Engineer: The target is a surface-adhesin protein E-like domain-containing protein from an unclassified Sphingomonas: MLMVAQDDNPWRKVATADTGAIWSVRANDLANEGEMNPVFWATADYSADRTVRVRSSKRRFAIDCAAATYQVLANIDYDPQGNVVDSTNEAANRYRHRPIAPETIGEELAKAACPTGKYGG

The starting design is a 71-residue minibinder: MRRLSPEDRAYYERAARAAKRVGARELVEFAERKLREGSDPAEDFYDEYKALARRLYPDDAPDLMAGGDDF

Backbone model:
Amino acid sequence: MLMVAQDDNPWRKVATADTGAIWSVRANDLANEGEMNPVFWATADYSADRTVRVRSSKRRFAIDCAAATYQVLANIDYDPQGNVVDSTNEAANRYRHRPIAPETIGEELAKAACPTGKYGG
Amino acid sequence: MRRLSPEDRAYYERAARAAKRVGARELVEFAERKLREGSDPAEDFYDEYKALARRLYPDDAPDLMAGGDDF
């Protein structure tokens, strides 16, 4: 499947991992700037990350901004041609909340998704 | 453990860290075995590791499938 972009990029870059992966969030999922429990899609572009064998991934996160925890609700991996090569976790409400570690992509996602100054609060 | 590139070693090490955070002992053992054997990570990642994660740890499978990314 080819992702046919409209005239705007729906993805806002928020971090580049040390390994070269570029992380972005779907901006429209974060339109409520006061939301303390955002749920949003993020992408990882692994084209410059030699430690990962797929081209890109989409992941759905739920973050508890006050508790500084995350859940990964879904993961979809794509090959260079845009084909789905793996997908997981359509089963919803069993996934655990995990603490967000400092100096990780999770921390950058939380800073992007949580209200200014409210992450870890 | 021989002949793994630094990138392939990093791949298995990331998977082992994710499995350790979750307490998924069988997946830790699998990733550490692959490190010792030097197996091609692309094949093993999409085959046995993911099947074990889905079967044994369904509540943690999305976290385990995150490709070793740190969150």

Where do they meet?

Analyst: Every structure and outcome here is a prediction from a modelled interface, not a measurement. The binder's helix 1 lies against the target loop carrying R50, T51 and R53, while helix 3 pairs with target D86. The binder's acidic C-terminal loop runs past target R94, R96, R98 and R59, and its F71 sits in a hydrophobic pocket formed by target W23, F61, Y70, I105 and L109.

Engineer: Is Y11F+P41S+A66S harmful or helpful?

Analyst: Very helpful, by prediction, and it becomes the incumbent, the design that further mutations build on. In the loop, A66 offered target R59 only a backbone hydrogen bond; S66 bonds with target S57, R59 and D77, polar partners that suit a hydroxyl. In helix 1, Y11 grazed target T51, whereas F11 rests against T51 and R53. S41 gives up a faint contact with target R53. No single mutation can take the credit.

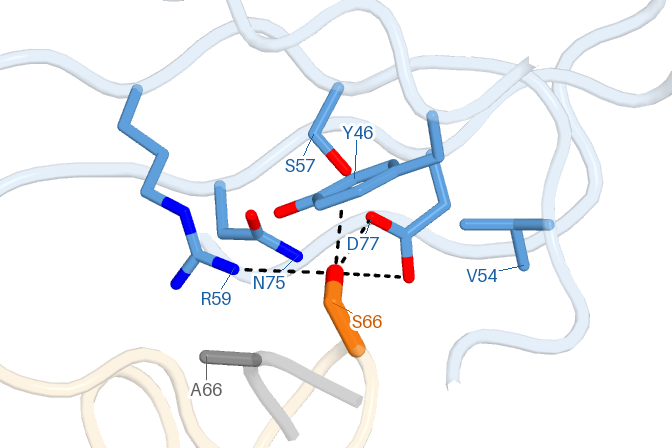
A66S near target Y46, S57, R59 and D77, with the old side chain gray, the new one orange and target residues blue. In every panel, a dashed line is a polar contact in that particular model; the description keeps to bonds found in a majority of the models.

Engineer: How does A61R fare against the incumbent?

Analyst: It is predicted to fare worse. Loop residue A61 had no stable contact, and the arginine forms salt bridges with target D86 and E90. However, binder K50 loses its own bridge to D86, so the two may compete.

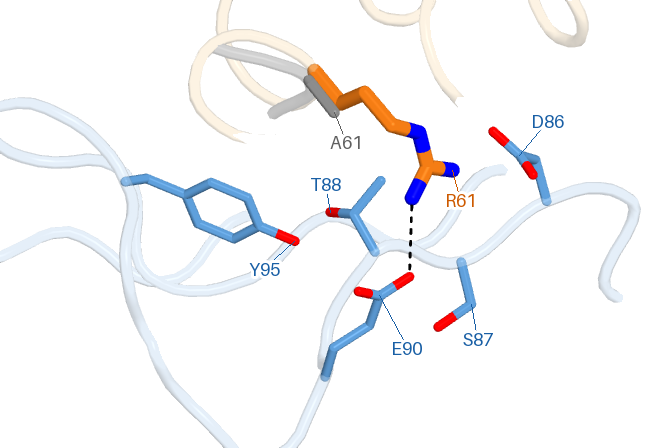
A61R near target D86, T88 and E90.

Engineer: Does D59G+P62Y+S66F improve recognition of the target?

Analyst: No, predicted recognition worsens sharply, and no reliable pose emerges. D59 lay against target R96, and P62 against target V72, T88 and Y95. Phenylalanine cannot replace the hydroxyl bonds of S66, though any of these loop mutations could be responsible.

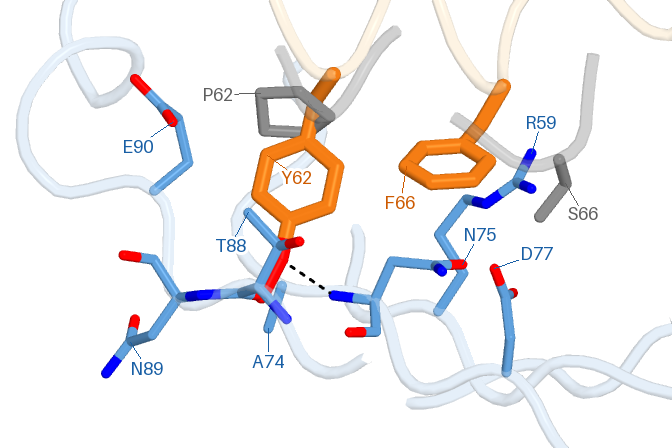
P62Y+S66F near target R59, N75, D77 and T88.

Engineer: Evaluate how P62D affects this binder.

Analyst: It is expected to fall far below the incumbent, with no dependable placement. A flexible, charged residue probably suits the patch at target V72 and Y95 less than proline's rigid, nonpolar ring.

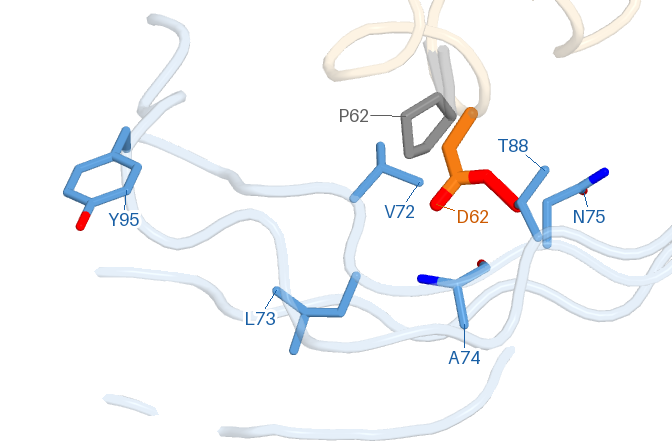
P62D near target V72, T88 and Y95.

Engineer: Would F11W+R21M+P58G bind less well than the incumbent?

Analyst: Yes, far less well in the prediction, and its pose is uncertain. R21 in helix 1 and P58 in the loop only brushed the target. Tryptophan may crowd target T51 and R53, or glycine may loosen the loop.

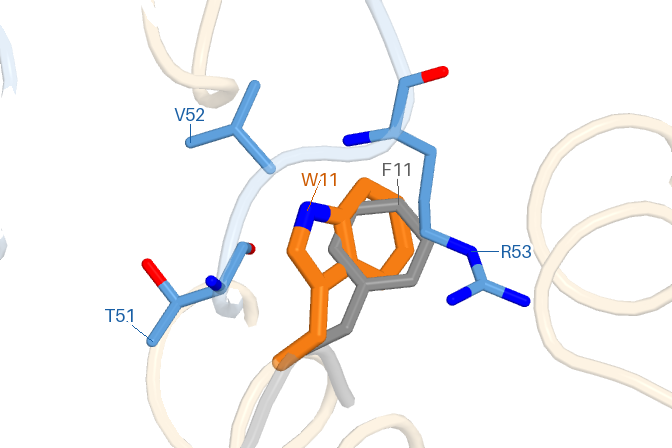
F11W near target T51, V52 and R53.

Engineer: Does R21L+A42V+A61M bind more tightly than the incumbent?

Analyst: No, it is computed to bind much less tightly, without a settled pose. R21 skimmed target R98, A42 in helix 3 skimmed target R53, and A61 had no steady partner. Such faint contacts don't explain the loss.

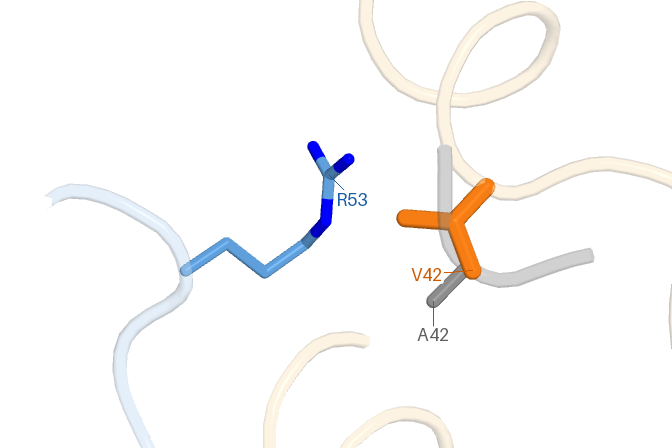
A42V near target R53.

Engineer: Does A10I+S66D+D69V help or harm?

Analyst: It apparently does great harm, leaving no trustworthy model of the complex. A10 sat against target T51. Aspartate at 66 could repel target D77, while valine cannot keep D69's salt bridge to target R59 or its hydrogen bond to target Y46.

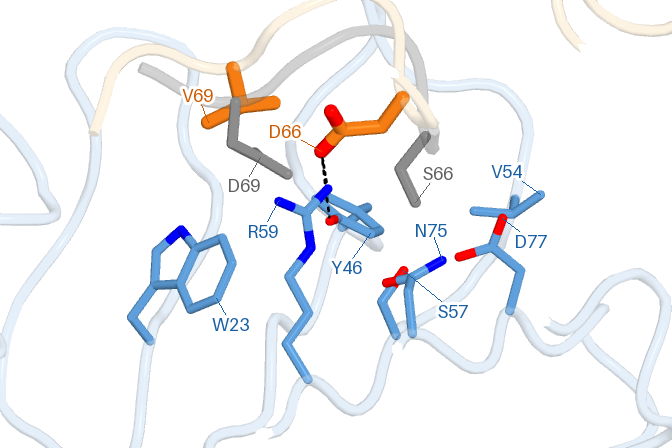
S66D+D69V near target W23, Y46, R59 and D77.

Engineer: How does P62R compare with the incumbent?

Analyst: Far worse, by prediction, and it cannot be placed reliably. Both charges now do poorly here, which points to the loss of proline's shape and its fit against target V72, T88 and Y95.

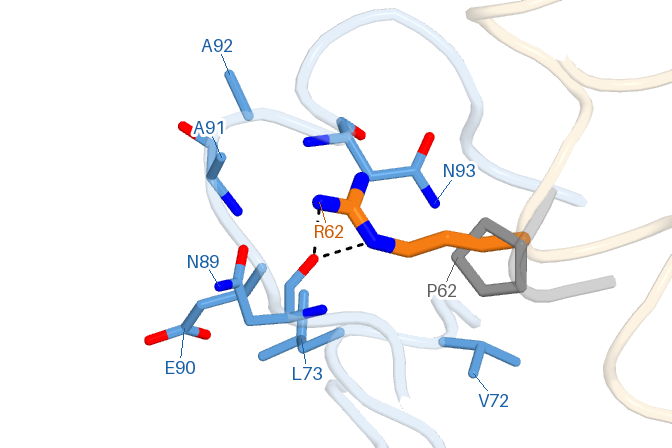
P62R near target V72, L73 and E90.

Engineer: Does D59A+S66A+D69E confer better recognition?

Analyst: No, predicted recognition is about the same, so the incumbent stays. A66 keeps only a backbone bond to target R59, and E69 loses the aspartate's contacts, while A59 gains a backbone bond to target R96. Either gains offset losses, or the S66 and D69 side chains matter less than their contacts suggest.

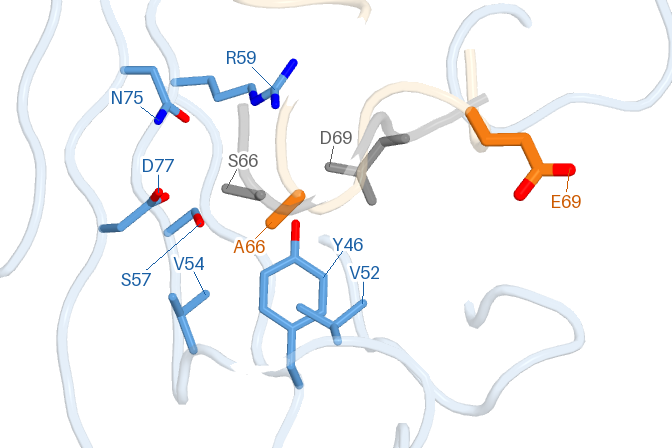
S66A+D69E near target Y46, S57, R59 and D77.

Engineer: What is the effect of D59Y+P62Y+D69I?

Analyst: It probably underperforms the incumbent. The pose shifts: Y59 hardly reaches the target, Y62 lies on target N75 and T88, and I69 enters the hydrophobic pocket. Binder S66 loses its bond to target S57, and D70 its backbone bond to target I105. The new packing seemingly fails to repay the rearrangement.

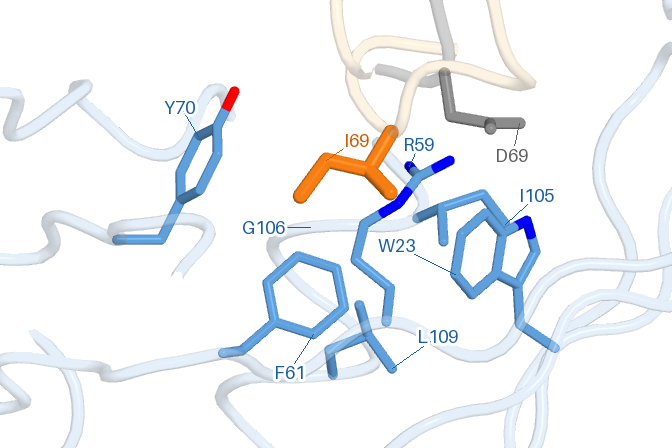
D69I near target W23, F61, Y70, I105 and L109.

Engineer: Would G68A bind less well than the incumbent?

Analyst: No, it is predicted to bind better, and it becomes the incumbent. G68 had no lasting contact, and alanine just reaches target R59. Elsewhere, binder R14 gains a hydrogen bond to target T19 and binder D59 a salt bridge to target R96, though helix 1 loses some packing. Alanine may help by restricting the loop's flexibility.

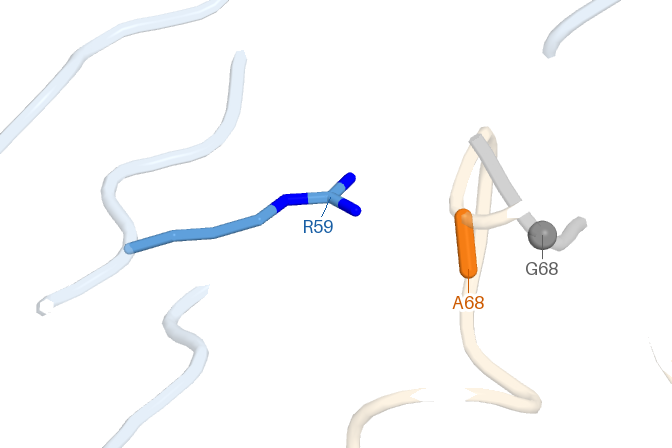
G68A near target R59.

Engineer: Does E7L+D63P+F71T bind more tightly?

Analyst: No, far less tightly by prediction, with no clear pose. E7 lay against target R50, D63 paired with target R98, and F71 nestled among target W23, F61 and Y70. Losing the charge pair and the aromatic ring are both plausible causes.

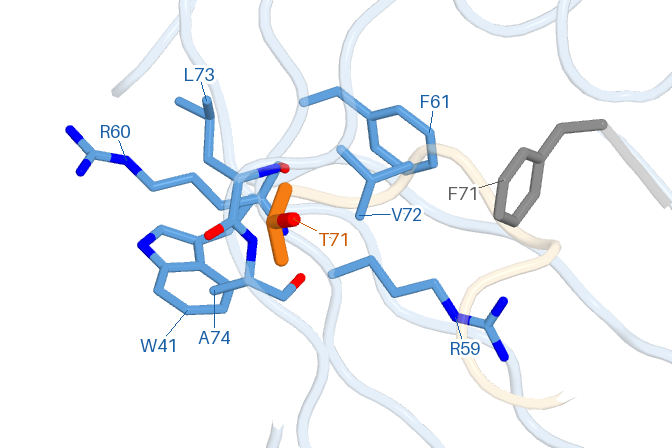
F71T near target R59, F61 and V72.

Engineer: Is R21T+P58K+A68S harmful or helpful?

Analyst: Very harmful, apparently, and the modelled pose is unreliable. All three original residues touched the target only lightly, A68 at R59, so the contacts leave this unexplained.

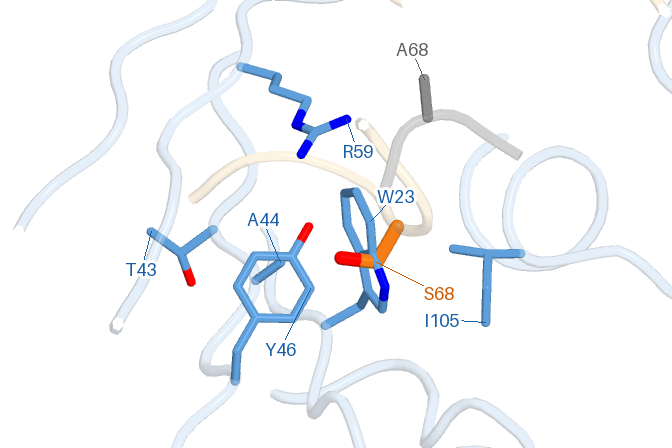
A68S near target W23, Y46 and R59.

Engineer: How does F11A+R21Y+E43Y fare?

Analyst: It is predicted to fare much worse, with no convincing placement. R21 made only glancing contact, and E43 in helix 3 had no steady partner. Alanine removes the ring that covered target T51 and R53, a possible cause that this trial doesn't isolate.

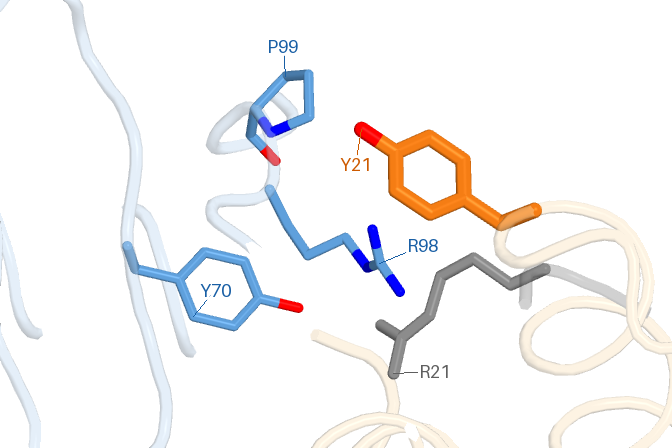
R21Y near target Y70, R98 and P99.

Engineer: Does E7S improve recognition?

Analyst: No, predicted recognition worsens. In helix 1, E7's packing against target R50 gives way to a hydrogen bond with that residue's backbone. Binder F71 gains some packing, but R14 loses its bond to target T19 and D70 its hold on target W23, which may outweigh the gains.

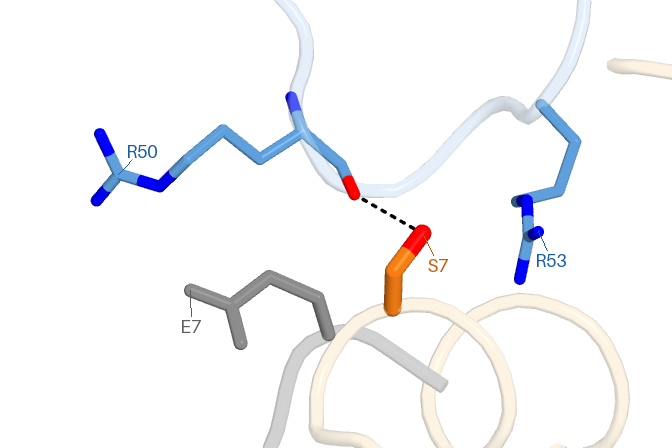
E7S near target R50 and R53.

Engineer: Evaluate K50R+G67E+D70Q against the incumbent.

Analyst: It is expected to do far worse, and its pose is unresolved. K50 paired with target D86, G67 brushed target Y46, V52 and R59, and D70 held target W23 and I105. Glutamate may not fit the space or backbone shape that glycine allowed, but the other mutations could contribute.

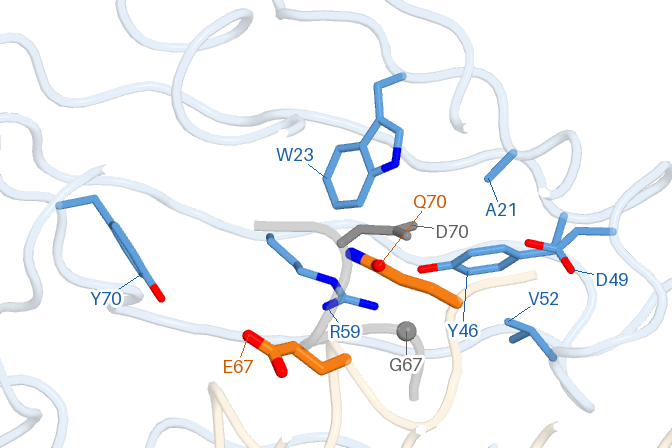
G67E+D70Q near target W23, Y46, D49 and R59.

Engineer: Would E7L+D8R+R14H bind less well?

Analyst: Yes, predicted binding is much weaker, with no credible pose. E7 rested on target R50, D8 paired with target R53, and R14 with target D49. Reversing the charge at 8 and largely removing it at 14 probably spoils helix 1's match to this loop.

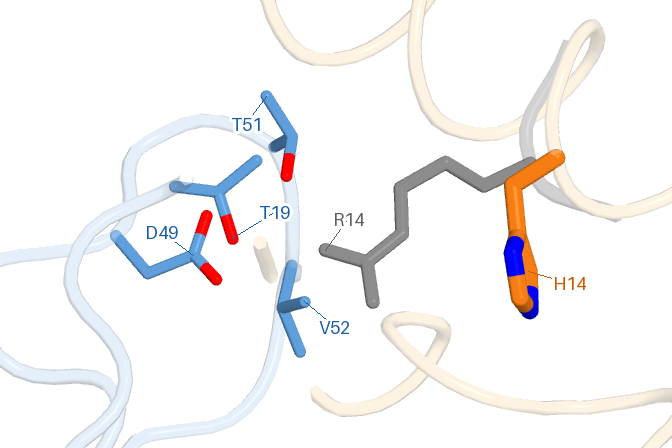
R14H near target T19, D49 and T51.

Engineer: Does E7S+A16L+A61R bind more tightly than the incumbent?

Analyst: Yes, far more tightly by prediction, and it becomes the incumbent. S7 trades packing on target R50 for hydrogen bonds to that residue's backbone and to target R53. Binder R61 bridges to target D86, while K50 gives up that bridge and bonds to the backbone of target V85. Position 16 in helix 1 has no steady contact before or after. E7S and A61R each lost alone, the latter on an earlier incumbent, so the gain seems to depend on context. L16 may adjust the binder's own packing, but it is never tested alone.

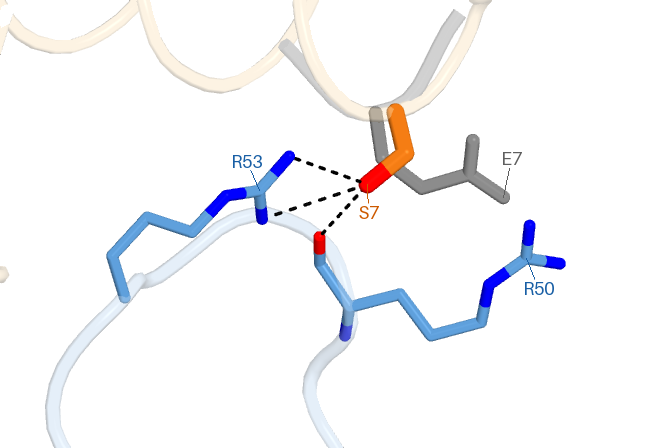
E7S beside target R50 and R53.

Engineer: Which design is best overall?

Analyst: That one, which is predicted to bind far better than the start. It carries E7S+Y11F+A16L+P41S+A61R+A66S+G68A: MRRLSPSDRAFYERALRAAKRVGARELVEFAERKLREGSDSAEDFYDEYKALARRLYPDDRPDLMSGADDF

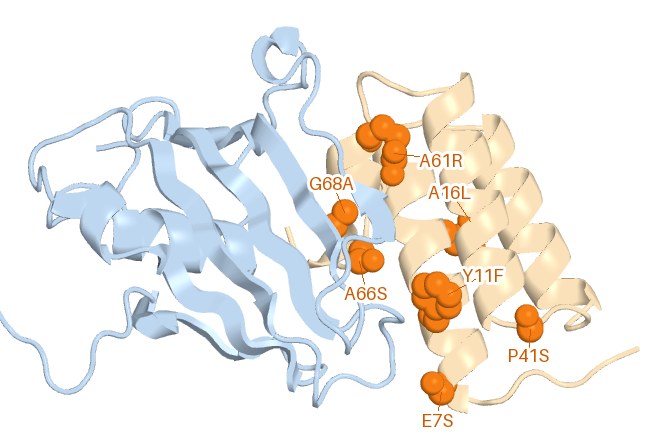
The final complex, with the target pale blue, the binder pale orange and side chains that differ from the start as orange spheres.

Engineer: What does this target want from a binder?

Analyst: In the binder's C-terminal loop, the predictions favor proline at 62 against target V72, T88 and Y95, and alanine over glycine at 68. Single mutations support both. Contacts and combined mutations suggest an aromatic ring at 71 for the hydrophobic pocket, a small residue at 66, and acidic residues at 60 and 63 facing target R96 and R98. D59 and D69 appear more replaceable.

On helix 1, they favor phenylalanine at 11 and an acid at 8 beside target R53, with arginine at 14 for target D49. Basic residues at 54 and 61 meet target D86, although R61 and S7 come out ahead only together and with L16.

They disfavor charge at 62 and, less certainly, bulk or negative charge at 66, a much larger or smaller residue at 11, and disruption of helix 1's charge pairs. A new salt bridge or hydrogen bond need not improve predicted binding when an existing one is lost.